# Antibody Fv contacts with a Chryseobacterium SmpA/OmlA domain protein

Target, a lipoprotein SmpA/OmlA domain-containing protein from Chryseobacterium sp. Leaf180: MDAIHDRQFEKVKKGMNISECRNILGEPDESKIFDNYIMDVYYYFPMAEARFFYSQKDRKLRTTWRTDCD

Starting Fv: VH: QVQLQESGPGLVKPSETLSLTCTVSGGSISSYYWTWIRQPPGKGLEWIGYISSSGSTNYNPSLKSRVTISVDTSKSQFSLKLSSVTAADTAVYYCATSTRGDLKGRKIEDVWGHGTTVTVSS VL: DIQMTQSPSSVSASVGDRVTITCRASQGIYKLLAWYQQKPGKAPKLLIYAASTLYSGVPSRFSGSGSGTDFTLTISSLQPEDFATYYCQQYYSKPPTFGQGTKVEIK

A model of the two together, with the target as the first chain:
């Protein structure tokens, strides 16, 4: 089960452009560039975060991750 | 281990600005996100908001128009300002932080300050 | 906002008793639920996160269960040091919200 694919994020889908996602999610709390992708991070108190990974080439959402979620 | 201590005036007059500081020791301020929570006398806990190490903020919508959270990395401090206070803002105020989650299951730390009482009174 | 409703508001129990506290979310939160213990004059302490994961250093008599909307904190054998108020807190959606608390008193 995709940990980020849940109802609070249901408007954000794989294949969406980073600008579209950020318009929905708000500005990320952190953003980091890796070799092949851009990672946006959103924090949830007390100790969780959600991560959104965009391909650096086409800037489209490829995968997501969230702590404490199956 | 990160340690947190709140400081600031315990008495604030109505309509003025409540201002608190949280001093961080025993860890890197740039590695965490920093949270304020409050608890009115005899009541439950209310999340106020947080600031990330990059300066990104997120506030409780119920307080958003009156809240500013900021960080001073050179002093290892972060702060809360709450404007236009009333008696309803009387509470114990806590600063808190947690370690970031990651994919490799590193240790989770959840750390709170000792709390500081702020009374709003004429 | 997601409302968290705890029951009971208070419970009076003897040392050695099994104590159960429930928490209901106004909408599904998966397992993104924490339990805190707070003693008078002190900051809350994390007991359980992810509905059932015991935080480091917390005695094994504490356990949590549930998913979706209904959650339970259980103290299997109440000890004198467990006199406190207990709060659930969802961290599924911003703003994170707390239950109103359950006070556990020792008879």

The site centered on target Tyr43 through Met47, where a strand ran into a loop and Phe45 sat against the heavy-chain framework. Target Asp29 and Glu30 faced the heavy chain, while target Asp6, Arg7, Arg66 and Asp68 faced the light chain. Antibody residues are labeled heavy or light and numbered sequentially along each chain.

All structures and effects were computational: a prediction, not an assay, decided each outcome. Each mutant was built on and compared with the baseline, the best design up to that point.

## Around target Asp29 and Tyr43

Heavy Tyr50→Asp/heavy Arg100→Tyr/light Ser93→Tyr was predicted to be a worse binder and gave no reliable pose. Heavy Tyr50 had packed against and hydrogen-bonded to target Asp29 and Tyr43, whereas the other two residues had only grazed the target. Trading that ring for a carboxylate beside Asp29 plausibly hurt, though it was not tested alone.

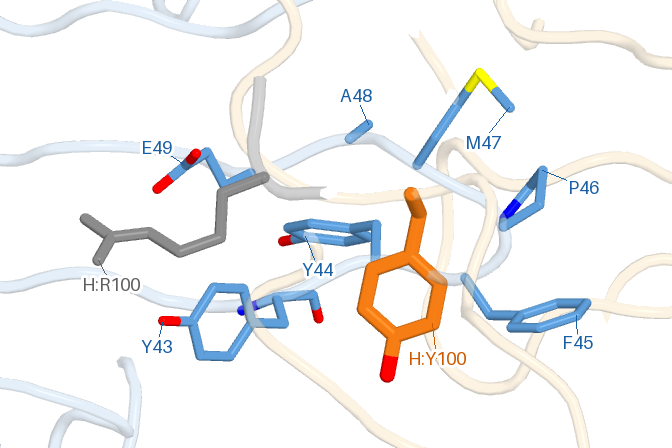
Heavy Arg100→Tyr overlaid on the baseline pose near target Tyr43 through Glu49, with the old side chain gray, the new one orange and the target blue. The close-ups each come from a single predicted structure, whose polar contacts are dashed; the text goes by what most predictions agree on, which may be fewer bonds.

Heavy Ser53→Asp/Ser54→Gly was a computed loss for binding, with no dependable pose. Heavy Ser54 had hydrogen-bonded to the target Asp29 backbone, and heavy Ser53 had brushed target Glu30. Either the missing hydroxyl or a new negative charge beside two acids could have been responsible.

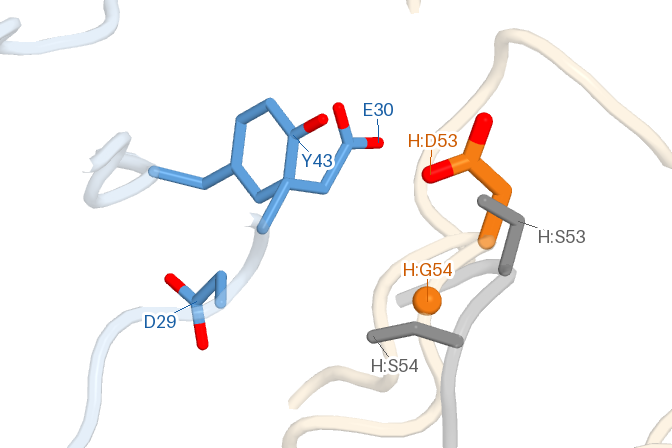
Heavy Ser53→Asp/Ser54→Gly overlaid on the baseline pose beside target Asp29, Glu30 and Tyr43.

Judged against the baseline, heavy Tyr33→His/Ser56→His diminished predicted binding and left the pose uncertain. Heavy Tyr33 had packed on target Tyr43 and Phe45 and hydrogen-bonded to the Tyr44 and Pro46 backbone, while heavy Ser56 had rested on target Asp29. A smaller, more polar ring may have suited the aromatic patch poorly, but the two effects were not separated.

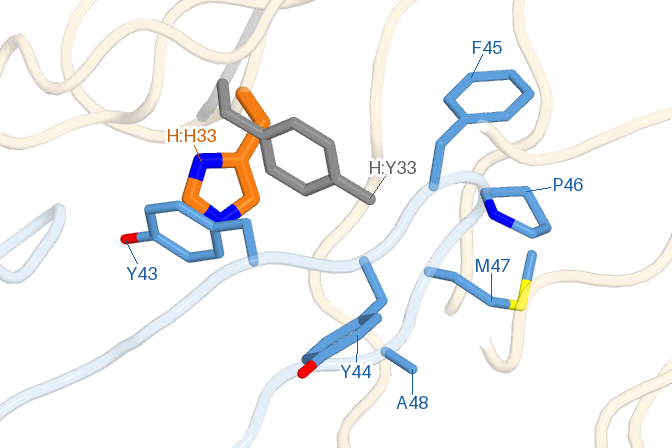
Heavy Tyr33→His overlaid on the baseline pose near target Tyr43 through Ala48.

Modelled binding by heavy Tyr50→Phe/light Tyr91→Lys/light Lys94→Tyr trailed that of the baseline, and no clear pose emerged. All three original residues had made hydrogen bonds: heavy Tyr50 to target Asp29 and Tyr43, light Tyr91 to target Arg66 and Asp68, and light Lys94 to the target Tyr43 backbone. No single substitution could be blamed.

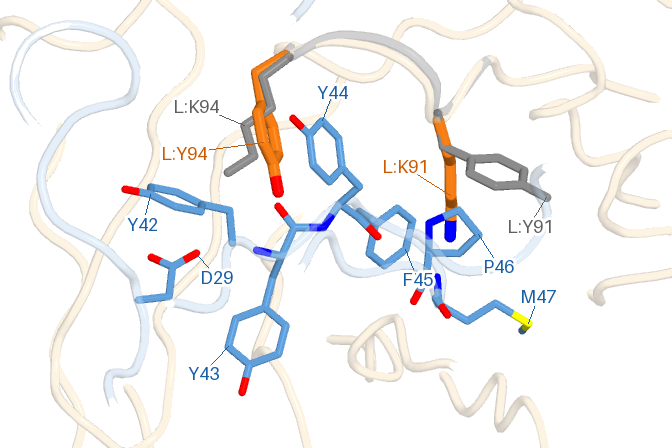
Light Tyr91→Lys/Lys94→Tyr overlaid on the baseline pose near target Asp29 and Tyr42 through Met47.

## CDR-L3 and the target's terminal segments

Light Tyr92→Ile was expected to weaken the complex, which could no longer be placed reliably. The tyrosine had packed on target Asp6 and hydrogen-bonded to the Arg7 backbone. Isoleucine has no polar side-chain group, and this baseline may have depended on that attachment.

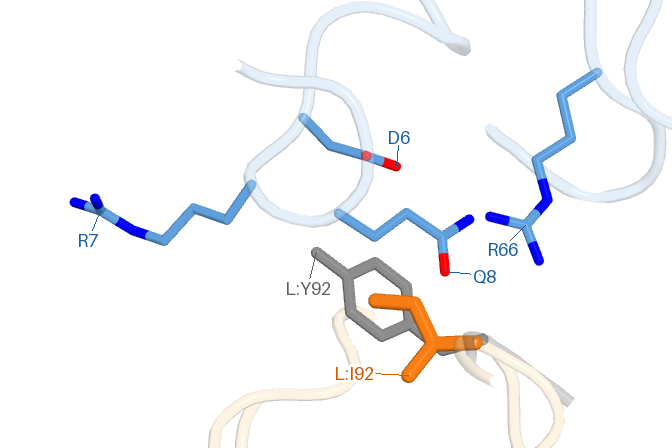
Light Tyr92→Ile overlaid on the baseline pose beside target Asp6, Arg7, Gln8 and Arg66.

Light Tyr91→Phe probably left the binder holding the target less tightly, and the model gave no trustworthy pose. The tyrosine had packed on target Phe45, Pro46 and Ala48 and hydrogen-bonded to Asp68. Since only the hydroxyl was removed, that hydrogen bond appeared to matter.

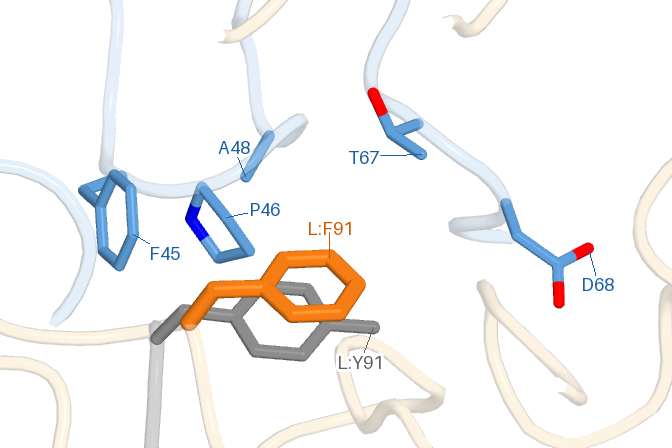
Light Tyr91→Phe with target Phe45, Pro46, Ala48, Thr67 and Asp68.

Light Ser93→Gly was a neutral change by prediction and was not kept. The serine had only skimmed target Gln8 and Tyr44; in a shifted pose, the glycine skimmed target Met47. This side chain seemed to contribute little.

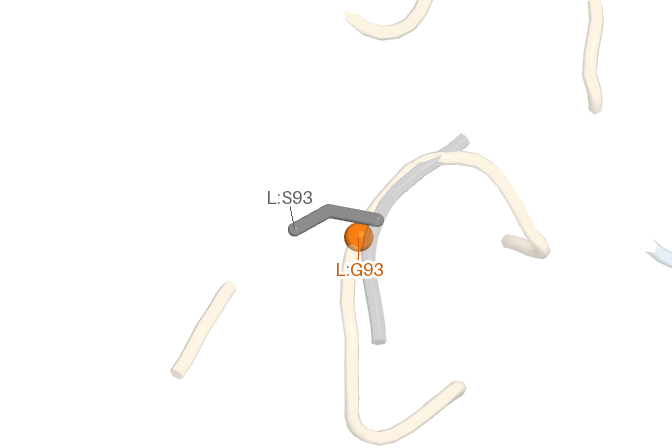
Light Ser93→Gly, with the old binder overlaid on the new pose and no target residue near enough to draw.

Light Leu32→Glu/Tyr91→Arg/Ser93→Thr was a predicted loss for binding, without a credible pose. Light Leu32 had packed on target Arg66 and Asp68, so glutamate there risked repulsion from Asp68. The mutant also gave up the ring and hydroxyl of light Tyr91, leaving several possible causes.

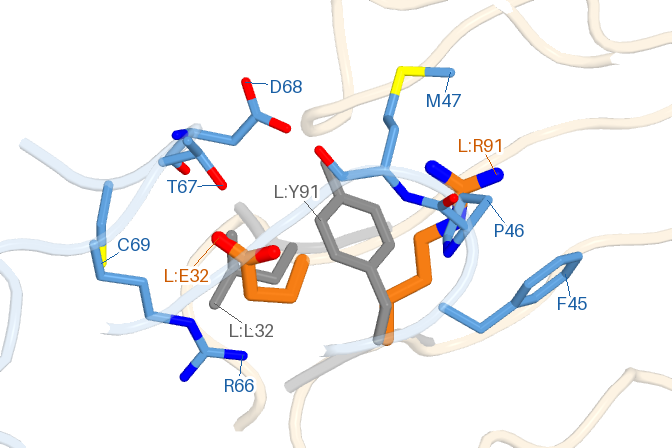
Light Leu32→Glu/Tyr91→Arg overlaid on the baseline pose near target Phe45 through Met47 and Arg66 through Cys69.

## CDR-H3 and target Met47

Judged against the baseline, heavy Asp110→Leu greatly improved predicted binding. Aspartate had packed only on target Met47, whereas leucine reached Phe45, Pro46 and Met47. Replacing a charge with a hydrocarbon likely suited this nonpolar loop. Elsewhere, heavy Ser53 gained a hydrogen bond to target Glu30, and light Leu32 reached target Cys69. This mutant became the baseline.

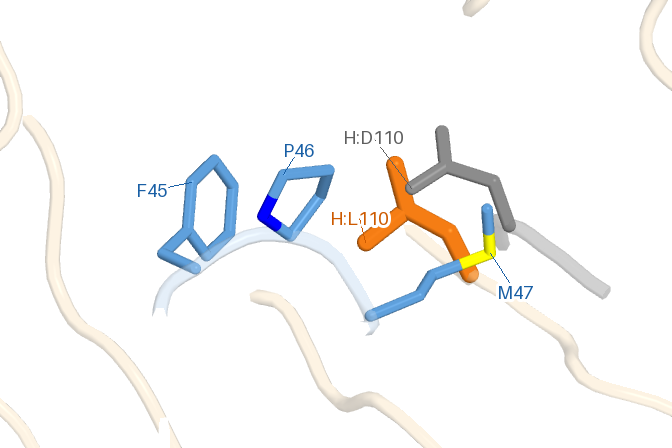
Heavy Asp110→Leu with target Phe45, Pro46 and Met47.

Computed binding by heavy Ile108→Val resembled that of the baseline, so isoleucine stayed. Both side chains packed on target Met47, suggesting that the extra carbon added little.

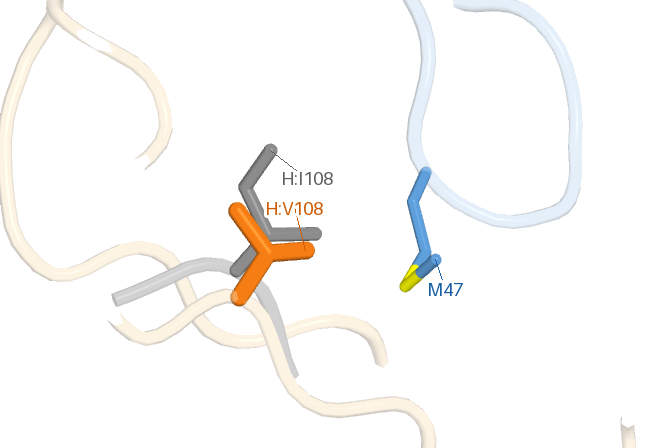
Heavy Ile108→Val with target Met47.

Heavy Ile108→Trp/light Tyr92→Ile was expected to strengthen the complex. Tryptophan kept the contact with target Met47, hydrogen-bonded to its backbone and extended to Tyr43 and Glu49. Light Ile92 retained packing on target His5 and its own backbone bond to Arg66, but lost the tyrosine's Asp6 contact and bond to the His5 backbone. Heavy Tyr50 and Ser53 also lost hydrogen bonds, to target Tyr43 and Glu30 respectively, and heavy Arg100 left Tyr43.

The broad indole plausibly outweighed these losses, but it was not isolated. Light Ile92 had fared worse on the starting design, so its effect may have depended on context. Both substitutions were carried forward.

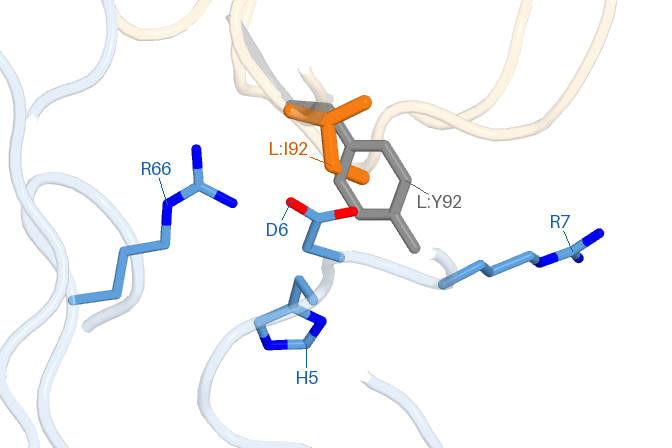
Light Tyr92→Ile with target His5, Asp6, Arg7 and Arg66.

## CDR-H1, CDR-H2 and target Tyr43

Heavy Tyr33→Trp probably left the binder holding the target less tightly. The tyrosine had packed on target Tyr43 and hydrogen-bonded to the Pro46 backbone. Tryptophan lost that bond but reached target Asp29 and Glu30 and bonded to Glu49, while heavy Tyr50 regained its bond to the Tyr43 backbone. However, heavy Leu110 and light Tyr49 both lost target Met47, suggesting that the bulkier ring unseated the nonpolar loop. The baseline stood.

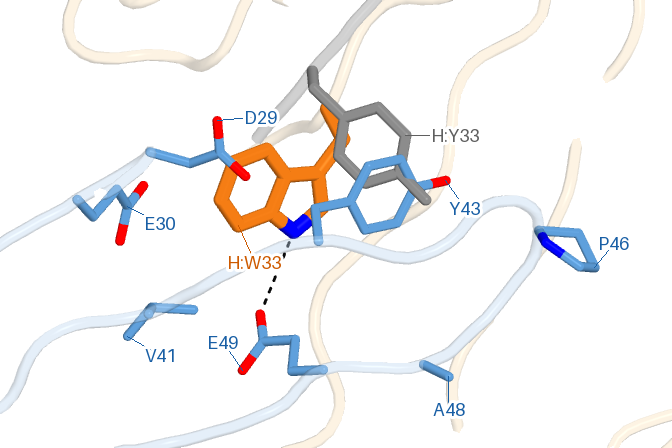
Heavy Tyr33→Trp with target Asp29, Glu30, Tyr43, Pro46 and Glu49.

Heavy Tyr32→Phe/heavy Ser98→Phe/light Pro96→His was predicted to be a far worse binder, with no reliable pose. Heavy Tyr32 had packed on target Tyr43, heavy Ser98 had hydrogen-bonded to the target Pro46 backbone, and light Pro96 had grazed target Phe45. Larger side chains at the latter two positions may have crowded the loop, though neither was tested separately.

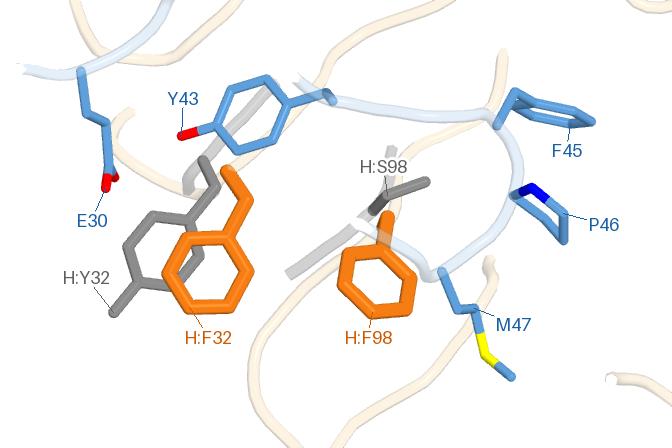
Heavy Tyr32→Phe/Ser98→Phe overlaid on the baseline pose near target Glu30, Tyr43, Phe45, Pro46 and Met47.

Heavy Tyr32→Ala/Tyr33→Phe/Ser56→His was a computed gain for binding. Heavy Ala32 still touched target Tyr43. Heavy Phe33 gave up the bond to the target Pro46 backbone but packed on both Tyr43 and Phe45. Heavy His56 kept the serine's hydrogen bond to target Asp29 and added packing on Glu27 and Asp29. Heavy Tyr50 and Arg100 also formed hydrogen bonds to target Tyr43, as did heavy Ser53 to Glu30.

Heavy His56 had appeared in a weaker mutant too, so credit belonged only to the combination, which became the baseline.

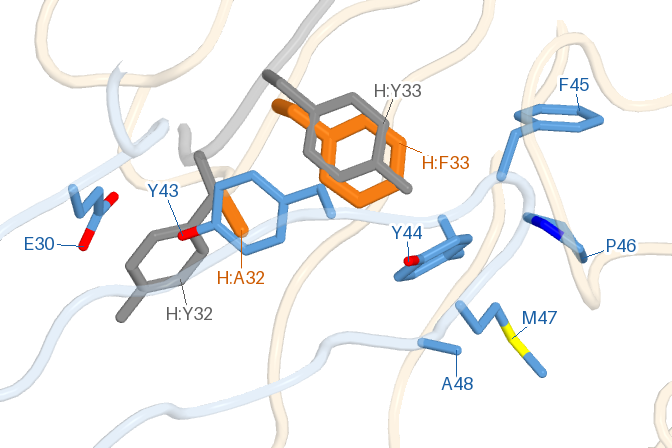
Heavy Tyr32→Ala/Tyr33→Phe with target Glu30 and Tyr43 through Ala48.

Judged against the baseline, heavy Ser53→Tyr made essentially no difference to predicted binding. The serine's hydrogen bond to target Glu30 gave way to a glancing contact, so that bond seemed dispensable. Serine was retained.

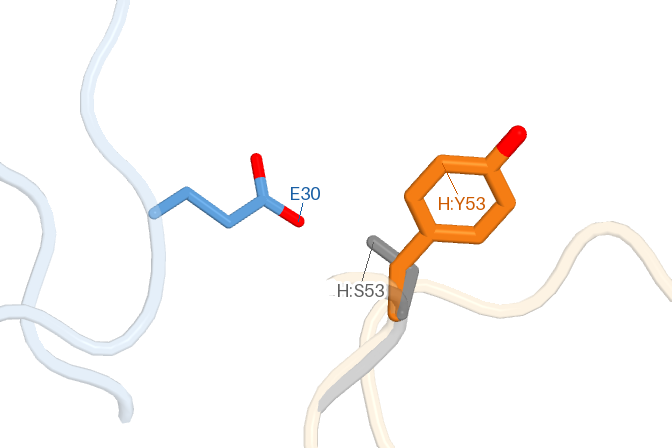
Heavy Ser53→Tyr with target Glu30.

## The whole interface

The best design carried heavy Tyr32→Ala/Tyr33→Phe/Ser56→His/Ile108→Trp/Asp110→Leu and light Tyr92→Ile. It was predicted to bind far better than the starting Fv, with a confidently modelled interface.

Final Fv: VH: QVQLQESGPGLVKPSETLSLTCTVSGGSISSAFWTWIRQPPGKGLEWIGYISSSGHTNYNPSLKSRVTISVDTSKSQFSLKLSSVTAADTAVYYCATSTRGDLKGRKWELVWGHGTTVTVSS VL: DIQMTQSPSSVSASVGDRVTITCRASQGIYKLLAWYQQKPGKAPKLLIYAASTLYSGVPSRFSGSGSGTDFTLTISSLQPEDFATYYCQQYISKPPTFGQGTKVEIK

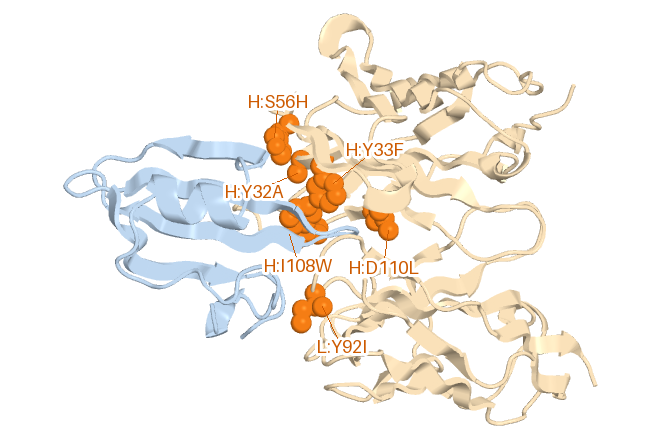
The final complex, with the target pale blue, the binder pale orange and side chains that differ from the start as orange spheres.

The predictions favored nonpolar packing around target Phe45, Pro46 and Met47, most clearly from leucine at heavy 110. Tryptophan at heavy 108 and phenylalanine at heavy 33 extended that packing to target Tyr43, though each arrived in a combination.

Around this core, the models favored polar partners: light Tyr91 with its hydroxyl for target Asp68 and, less certainly, heavy Tyr50 and His56 for target Asp29 and a small heavy Ser98 for the target Pro46 backbone. Heavy 53 and light 93 each tolerated a single substitution.

The predictions argued against a negative charge at heavy 110, tryptophan at heavy 33 and removal of the light Tyr91 hydroxyl. Combinations that put acids beside target Asp29, Glu30 or Asp68, or added bulk at heavy 98 and light 96, were also disfavored.